Target, a STAS domain-containing protein from Dietzia: MKHSLHVLIRVGSHPGPVRVEAEGCLTAASATDLIRIIDHGARLDGCSRVWVDLFSLDHMDLSGVAALKDHARRHQAVAPHLPRLEIFAPTMPRPCDAAVCVHPFAGTDFSVAAVTR

Starting antibody Fv: VH: DVQLQESGPSLVKPSQTLSLTCSVTGDSVSRGYRSWIRKFPGNRLEYMGYVSRSGDTYYNPSLKSRISITRDTSKNQYYLDLNSVTTEDTATYYCANGWGSYWGQGTLVTVSA VL: DIVLTQSPATLSVTPGNSVSLSCRASQSVDKLLHWYQQKSHESPRLLIKFVDLLMSGIPSRFSGSGSGTDFTLSINSVETEDFGMYFCQQLESYPLTFGGGTKLEIK

The two are predicted to dock like this:
Amino acid sequence: MKHSLHVLIRVGSHPGPVRVEAEGCLTAASATDLIRIIDHGARLDGCSRVWVDLFSLDHMDLSGVAALKDHARRHQAVAPHLPRLEIFAPTMPRPCDAAVCVHPFAGTDFSVAAVTR
Amino acid sequence: DVQLQESGPSLVKPSQTLSLTCSVTGDSVSRGYRSWIRKFPGNRLEYMGYVSRSGDTYYNPSLKSRISITRDTSKNQYYLDLNSVTTEDTATYYCANGWGSYWGQGTLVTVSA
Amino acid sequence: DIVLTQSPATLSVTPGNSVSLSCRASQSVDKLLHWYQQKSHESPRLLIKFVDLLMSGIPSRFSGSGSGTDFTLSINSVETEDFGMYFCQQLESYPLTFGGGTKLEIK
């Protein structure tokens, strides 16, 4: 079984939000990589907020989602001068494609693309 | 950009199967969540279900015994089959990305004897 | 199922004035609520994700607010191209549901 995380970053009008859209599999390991991307996004000129849309994930590890949400809370506390980070994850069960899996796999792929308007 | 176009019959008789096709351009059908949403007369919208990137499906429980959503990657299409239709299934049917991020133009299907 | 109640059912407004459209959920949906516009003879268009994130290309006169059960779509200085139907959608739980819509029409 192959697990990868693909991240699309959309940067629009300035000032404005940085939109982070993820697809594929979110694990504890790839959550660490995603956090770096989110933090970089928060430092872009004109960024008013970073929102992270996890609704396109095929699989999400509960520990990975928790790590993102914990980071967003800590970010607000320790860096209130930076834009707010908001994590939007589905909480509802989805048949077959939203099952929560625990996959401690080696070889998780991670990729990032950026799109400007 | 991804584009979605519905096709299929505009008239179906009660008890038959309504079958619709969504043609996807600008992306592979397997690289997104592909959904069907319908709008009844009187402006009520219903999320019918989806097929995920991995091929897993979700169906609205109100339709679960009657609905099937499938895809064909070689044709870059996905499909709606709704069995045993009644006049209550008369609606405009939309294919859509995900939960409604982008919609096709819609196709009106009338169920009438 | 989570029921979304939109009010008013119809809202008549003179262009240039501002309006607010209400969406109320039967139970908390947190911030997992989207807004759509549908003009006559067009498909629905996603205006706002997650309460207050305007989609690319949507005019800044549109804004959203709320959390939990009470949500508002605001249009500052309505323009003639804004008339049509507006729907909210919750993404908190399956089945995903829409509100009944508000028709925005010229006064």

The site spans target strands bearing Arg19, Arg49, Trp51, Asp53, Glu86 and Phe88, the loop from Phe55 to His59, and a further loop around Thr91. VL lies mainly over the strands and VH over the loops. Numbering is sequential along each chain. All structures and effects on binding are computed, not measured. Each trial modifies the parent, the best design so far.

Trial 1 is VH Arg53Gly. The arginine forms salt bridges with target Glu23 and Asp58 and a hydrogen bond to the Ser56 backbone. Predicted binding is enhanced, and the mutant becomes the parent. Gly53 only grazes target Asp58, but VH Ser54 now packs against it. Removing the long side chain may let CDR-H2 settle closer, outweighing the lost salt bridges.

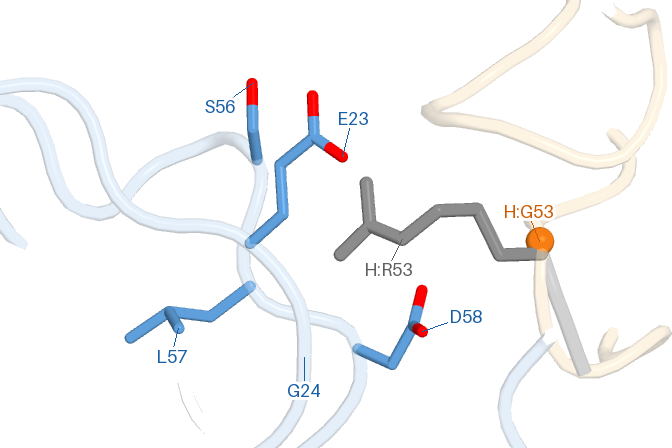
VH Arg53Gly near target Glu23, Ser56 and Asp58, with the old side chain gray, the new residue orange and the target blue. In every panel, a dashed line is a polar contact in that particular model; the text counts only contacts that most of the models share.

Trial 2 combines VH Asp56Glu and VL Glu92Gln. The aspartate hydrogen-bonds to target His59 and packs on Arg94, while the VL glutamate contacts target Thr91. Modelled binding goes up, and both substitutions carry forward. VH Glu56 keeps the hydrogen bond, packs on His59 and gains a salt bridge to Arg94, while VL Gln92 retains a backbone bond to Thr91. Glutamate's extra reach plausibly helps, though neither change is tested alone.

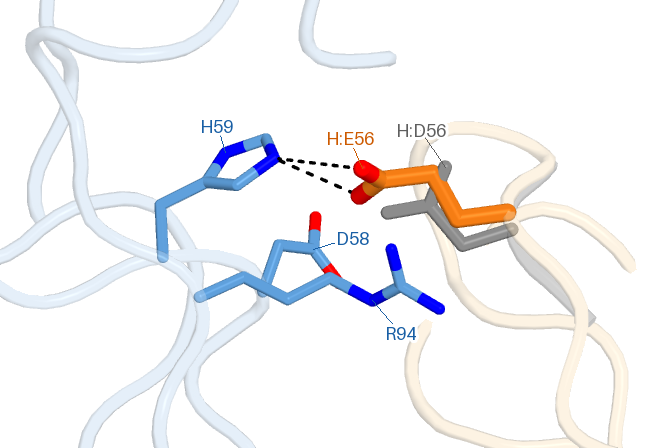
VH Asp56Glu with target Asp58, His59 and Arg94.

Trial 3 pairs VH Tyr33Arg with VL Leu53Ile. The tyrosine rests on target Ser56 and Leu57 and hydrogen-bonds to the Leu57 backbone; the leucine covers target Pro17, Arg19 and Trp51. The pair compromises predicted affinity. VH Arg33 scarcely reaches the loop, and VL Ile53 keeps Trp51 but trades Pro17 and Arg19 for Phe88. Lost packing at either position could be responsible.

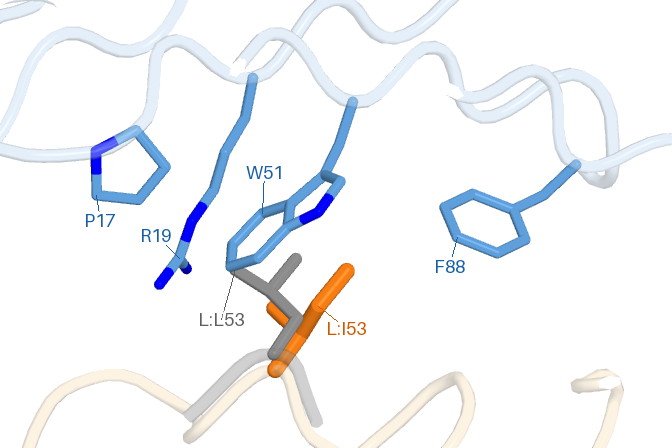
VL Leu53Ile with target Pro17, Arg19, Trp51 and Phe88.

Trial 4 makes VH Tyr50Gly and VL Leu91Phe. The tyrosine brushes target Arg94, and the leucine packs on target Phe55. Computationally, this variant binds far less favorably than the parent, with no reliable pose. A larger ring may crowd Phe55, or glycine may leave a cavity that undermines the VH loops.

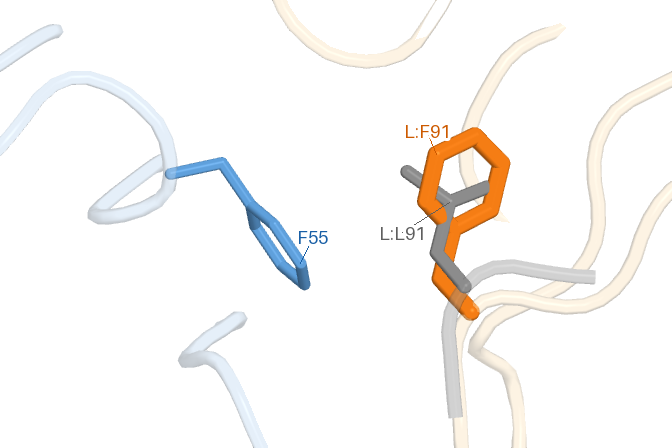
VL Leu91Phe beside target Phe55.

Trial 5 combines VH Tyr33His, at the contact with target Ser56 and Leu57, and VL Leu53Pro, over target Pro17, Arg19 and Trp51. Predicted binding is diminished. Of those partners, histidine keeps only Ser56 and proline only Trp51. Proline has less reach than leucine and may also distort CDR-L2.

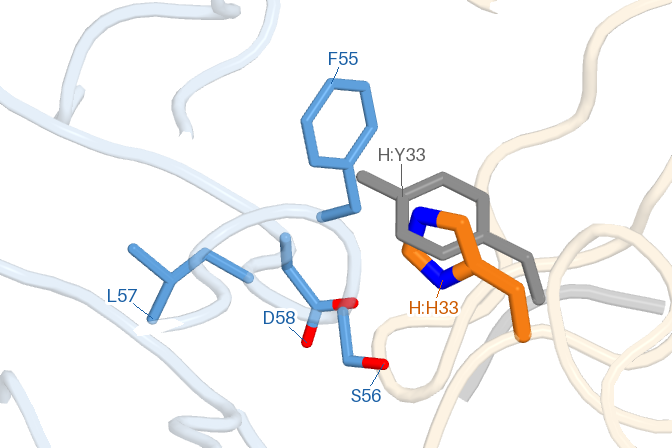
VH Tyr33His with target Phe55, Ser56, Leu57 and Asp58.

Trial 6 is VL Phe50Tyr, at a ring that packs on target Trp51, Asp53, Phe55 and Phe88. Computed binding is roughly flat, so the parent stays. Tyrosine preserves the packing and adds a hydrogen bond to Asp53, whose benefit may be offset by the cost of taking the hydroxyl out of water.

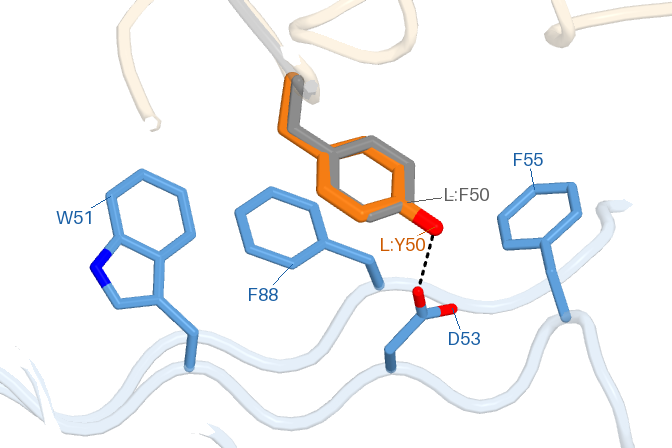
VL Phe50Tyr among target Trp51, Asp53, Phe55 and Phe88.

Trial 7 makes VL Asp52Trp and Leu53Thr. The aspartate forms a salt bridge with target Arg49, and the leucine covers target Pro17, Arg19 and Trp51. These substitutions severely compromise predicted affinity, leaving the docking uncertain. Tryptophan cannot replace the charge pair and threonine offers less hydrophobic surface, so both may contribute.

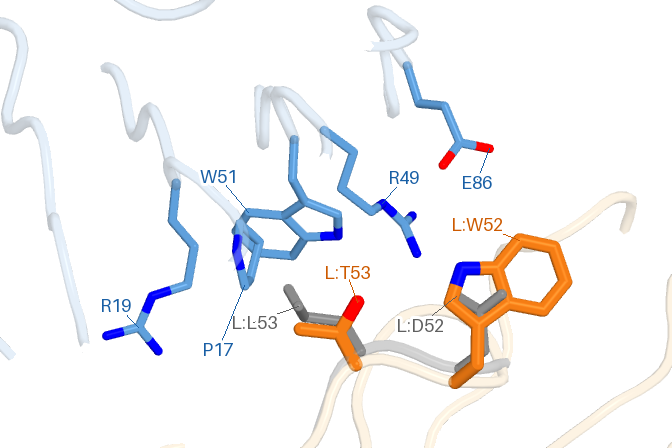
VL Asp52Trp and Leu53Thr laid onto the parent's pose, with target Pro17, Arg19, Arg49, Trp51 and Glu86.

Trial 8 pairs VH Gly53Lys with VL Phe50Val. In this parent the glycine backbone hydrogen-bonds to target Asp58, and the phenylalanine sits among the target's aromatic rings. The variant is modelled to bind far worse and has no dependable placement. Lysine may crowd CDR-H2 against the target, and valine is probably too small to span the aromatic patch.

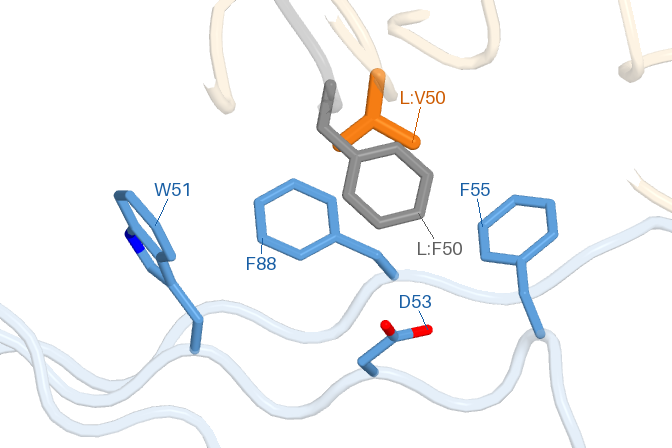
VL Phe50Val with target Trp51, Asp53, Phe55 and Phe88.

Trial 9 makes VL Phe50Ser, at the same aromatic patch, and VL Asp52Glu, at the salt bridge to target Arg49. Predicted binding is greatly diminished. Serine loses target Trp51 and Asp53, while glutamate leaves Arg49 and lies near the like-charged target Glu86. The pose shifts, pulling VH Tyr33 off target Ser56 and Leu57. Lost packing and charge repulsion are both plausible causes.

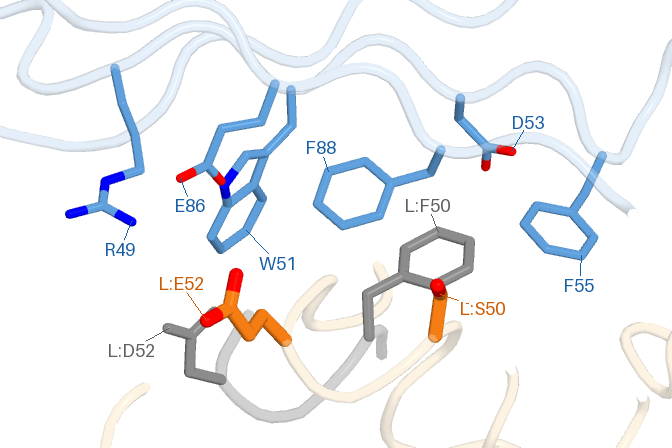
VL Phe50Ser and Asp52Glu with target Arg49, Trp51, Phe55, Glu86 and Phe88.

Trial 10 combines VH Ser54Asn and Glu56Asn. The serine contacts target Asp58, and the glutamate engages target His59 and Arg94. Computed binding goes down. VH Asn54 bonds to His59 instead, the shorter, neutral Asn56 loses the salt bridge, and backbone bonds from VH Gly53 and Thr57 disappear. The CDR-H2 polar network seems to loosen as a whole.

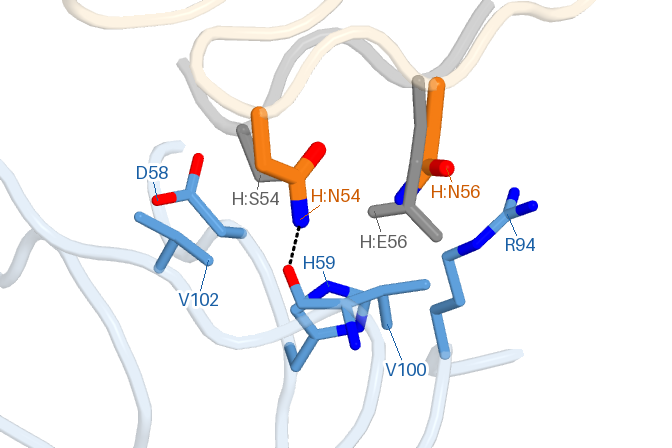
VH Ser54Asn and Glu56Asn with target Asp58, His59 and Arg94.

Trial 11 makes VH Ser30Thr and Gly53His. The serine has no steady target contact, while the glycine backbone bonds to target Asp58. The pair lowers predicted affinity. Thr30 stays unengaged and His53 packs and hydrogen-bonds with Asp58, but VH Thr57 loses its backbone bond to target Arg94. Bulk at VH 53 may displace the loop, consistent with the arginine and lysine variants.

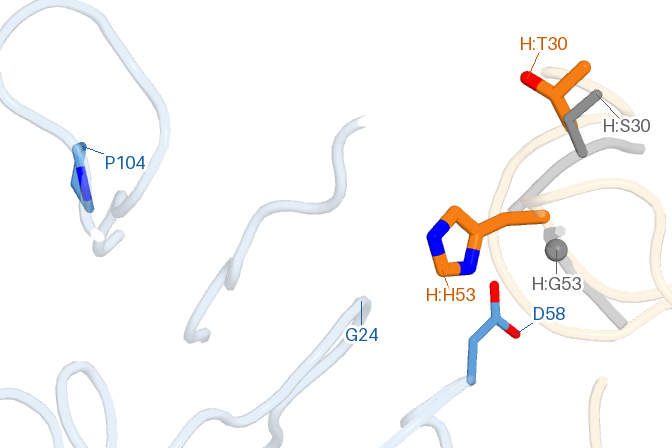
VH Gly53His and Ser30Thr, with target Gly24, Asp58 and Pro104.

Trial 12 is VH Tyr33His alone, replacing the ring on target Ser56 and Leu57. Computationally, it binds comparably to the parent, which is retained. Histidine only skims the loop and loses the Leu57 hydrogen bond, so that bond appears dispensable. This points to VL Leu53Pro as the likelier liability in trial 5.

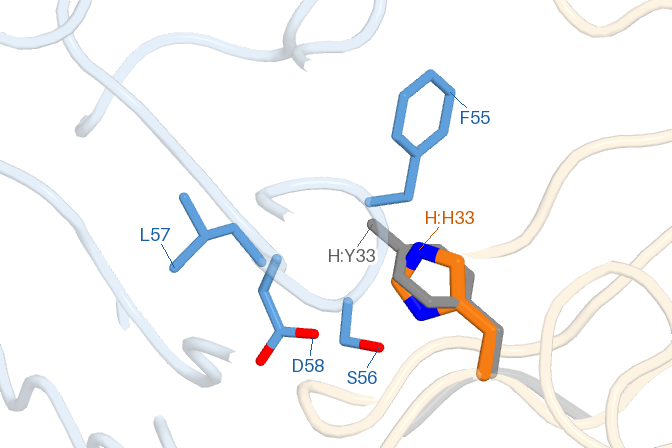
VH Tyr33His beside target Phe55, Ser56, Leu57 and Asp58.

Trial 13 is VL Tyr94Met, at a position with no steady target contact in the parent. Predicted binding is preserved, and the parent stays. Methionine also finds no lasting partner, which probably explains the indifference.

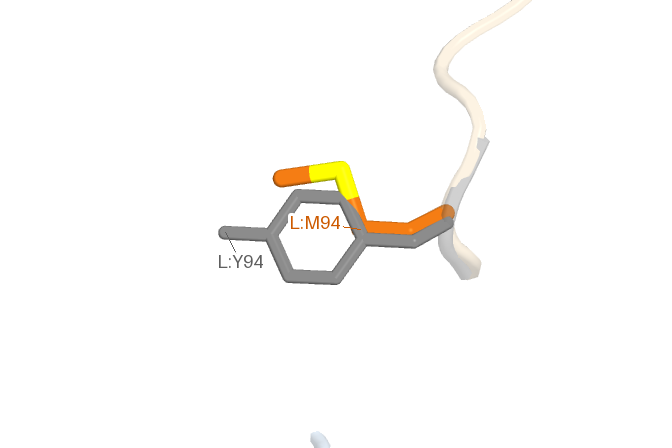
VL Tyr94Met, with no target residue close enough to draw.

Trial 14 pairs VH Tyr33Asp with VL Lys49Asn. The tyrosine lies on target Ser56 and Leu57, and the framework lysine forms a salt bridge with target Asp53. Modelled binding falls sharply, and no trustworthy pose emerges. Asparagine gives up the charge pair, while the new aspartate may be repelled by target Asp58.

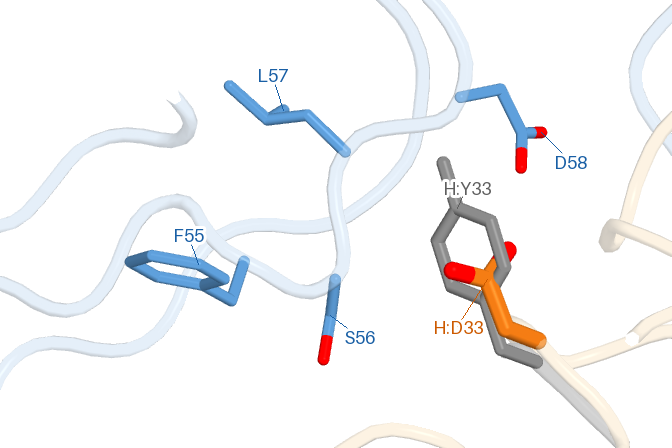
VH Tyr33Asp laid onto the parent's pose, with target Phe55, Ser56, Leu57 and Asp58.

Trial 15 makes VL Leu32Asp and Ser93Arg. The leucine packs on target Phe55 and Phe88, and the serine lightly touches target Thr91. The pair badly compromises predicted affinity, with no settled docking. Burying a carboxylate against aromatic rings is likely costly, though the arginine may share the blame.

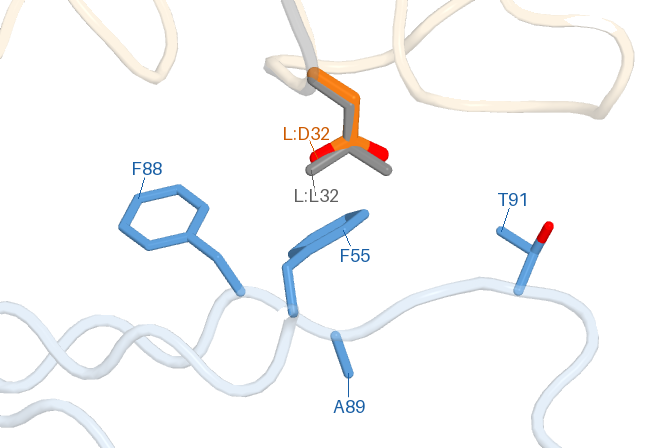
VL Leu32Asp laid onto the parent's pose, with target Phe55, Phe88, Ala89 and Thr91.

Trial 16 combines VH Ser52Asn and Trp99His. The serine grazes target Asp58; the tryptophan packs on target Phe55 and hydrogen-bonds to its backbone. The variant is computed to bind more favorably than the parent, and both substitutions are kept. VH Asn52 packs on Asp58, and His99 retains the Phe55 packing without the hydrogen bond. VH Ser54 gains a hydrogen bond to Asp58, and VL Gln92 to Thr91. A closer fit around Asp58 may explain the gain, but the substitutions are not separated.

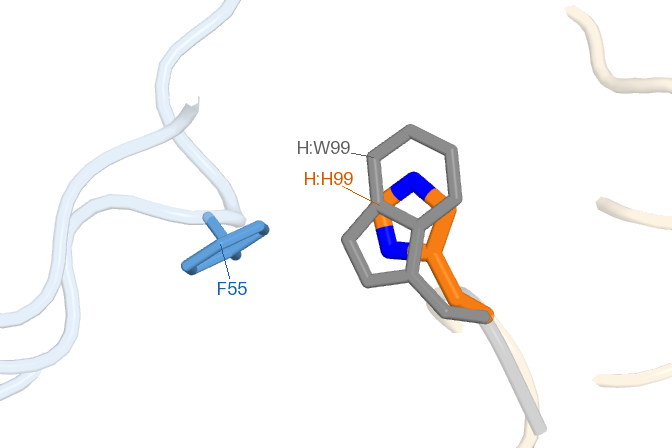
VH Trp99His beside target Phe55.

The best design carries VH Ser52Asn, Arg53Gly, Asp56Glu and Trp99His with VL Glu92Gln. Its interface is confidently modelled, and its predicted binding is far better than the start's.

Final sequence: VH: DVQLQESGPSLVKPSQTLSLTCSVTGDSVSRGYRSWIRKFPGNRLEYMGYVNGSGETYYNPSLKSRISITRDTSKNQYYLDLNSVTTEDTATYYCANGHGSYWGQGTLVTVSA VL: DIVLTQSPATLSVTPGNSVSLSCRASQSVDKLLHWYQQKSHESPRLLIKFVDLLMSGIPSRFSGSGSGTDFTLSINSVETEDFGMYFCQQLQSYPLTFGGGTKLEIK

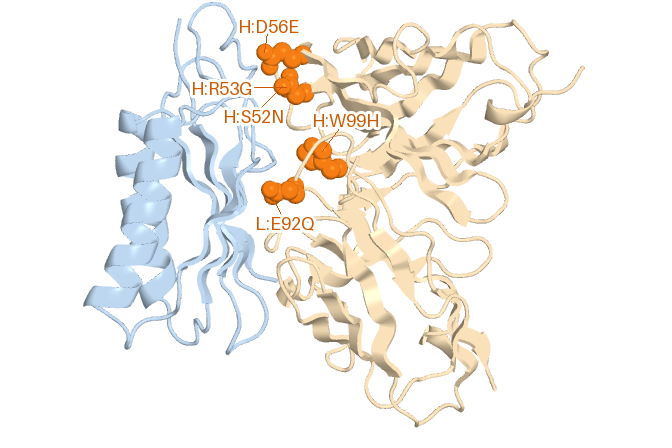
The final complex, with the target pale blue, the binder pale orange and side chains that differ from the start as orange spheres.

The predictions favor hydrophobic cover over target Trp51, Phe55 and Phe88: phenylalanine or tyrosine at VL 50, leucines at VL 32, 53 and 91, and a ring at VH 99. Complementary charges border this patch, with VL Lys31, Lys49 and Asp52 facing target Glu86, Asp53 and Arg49. Around target Asp58, they favor glycine at VH 53 between the small polar Asn52 and Ser54, with VH Glu56 reaching target His59 and Arg94. VH 33 accepts tyrosine or histidine, and VL 94 tolerates methionine.

The predictions argue against bulk at VH 53, small or charged replacements on the aromatic patch, and broken salt bridges at its rim. Most of these warnings rest on paired substitutions, so the share of each position remains an inference.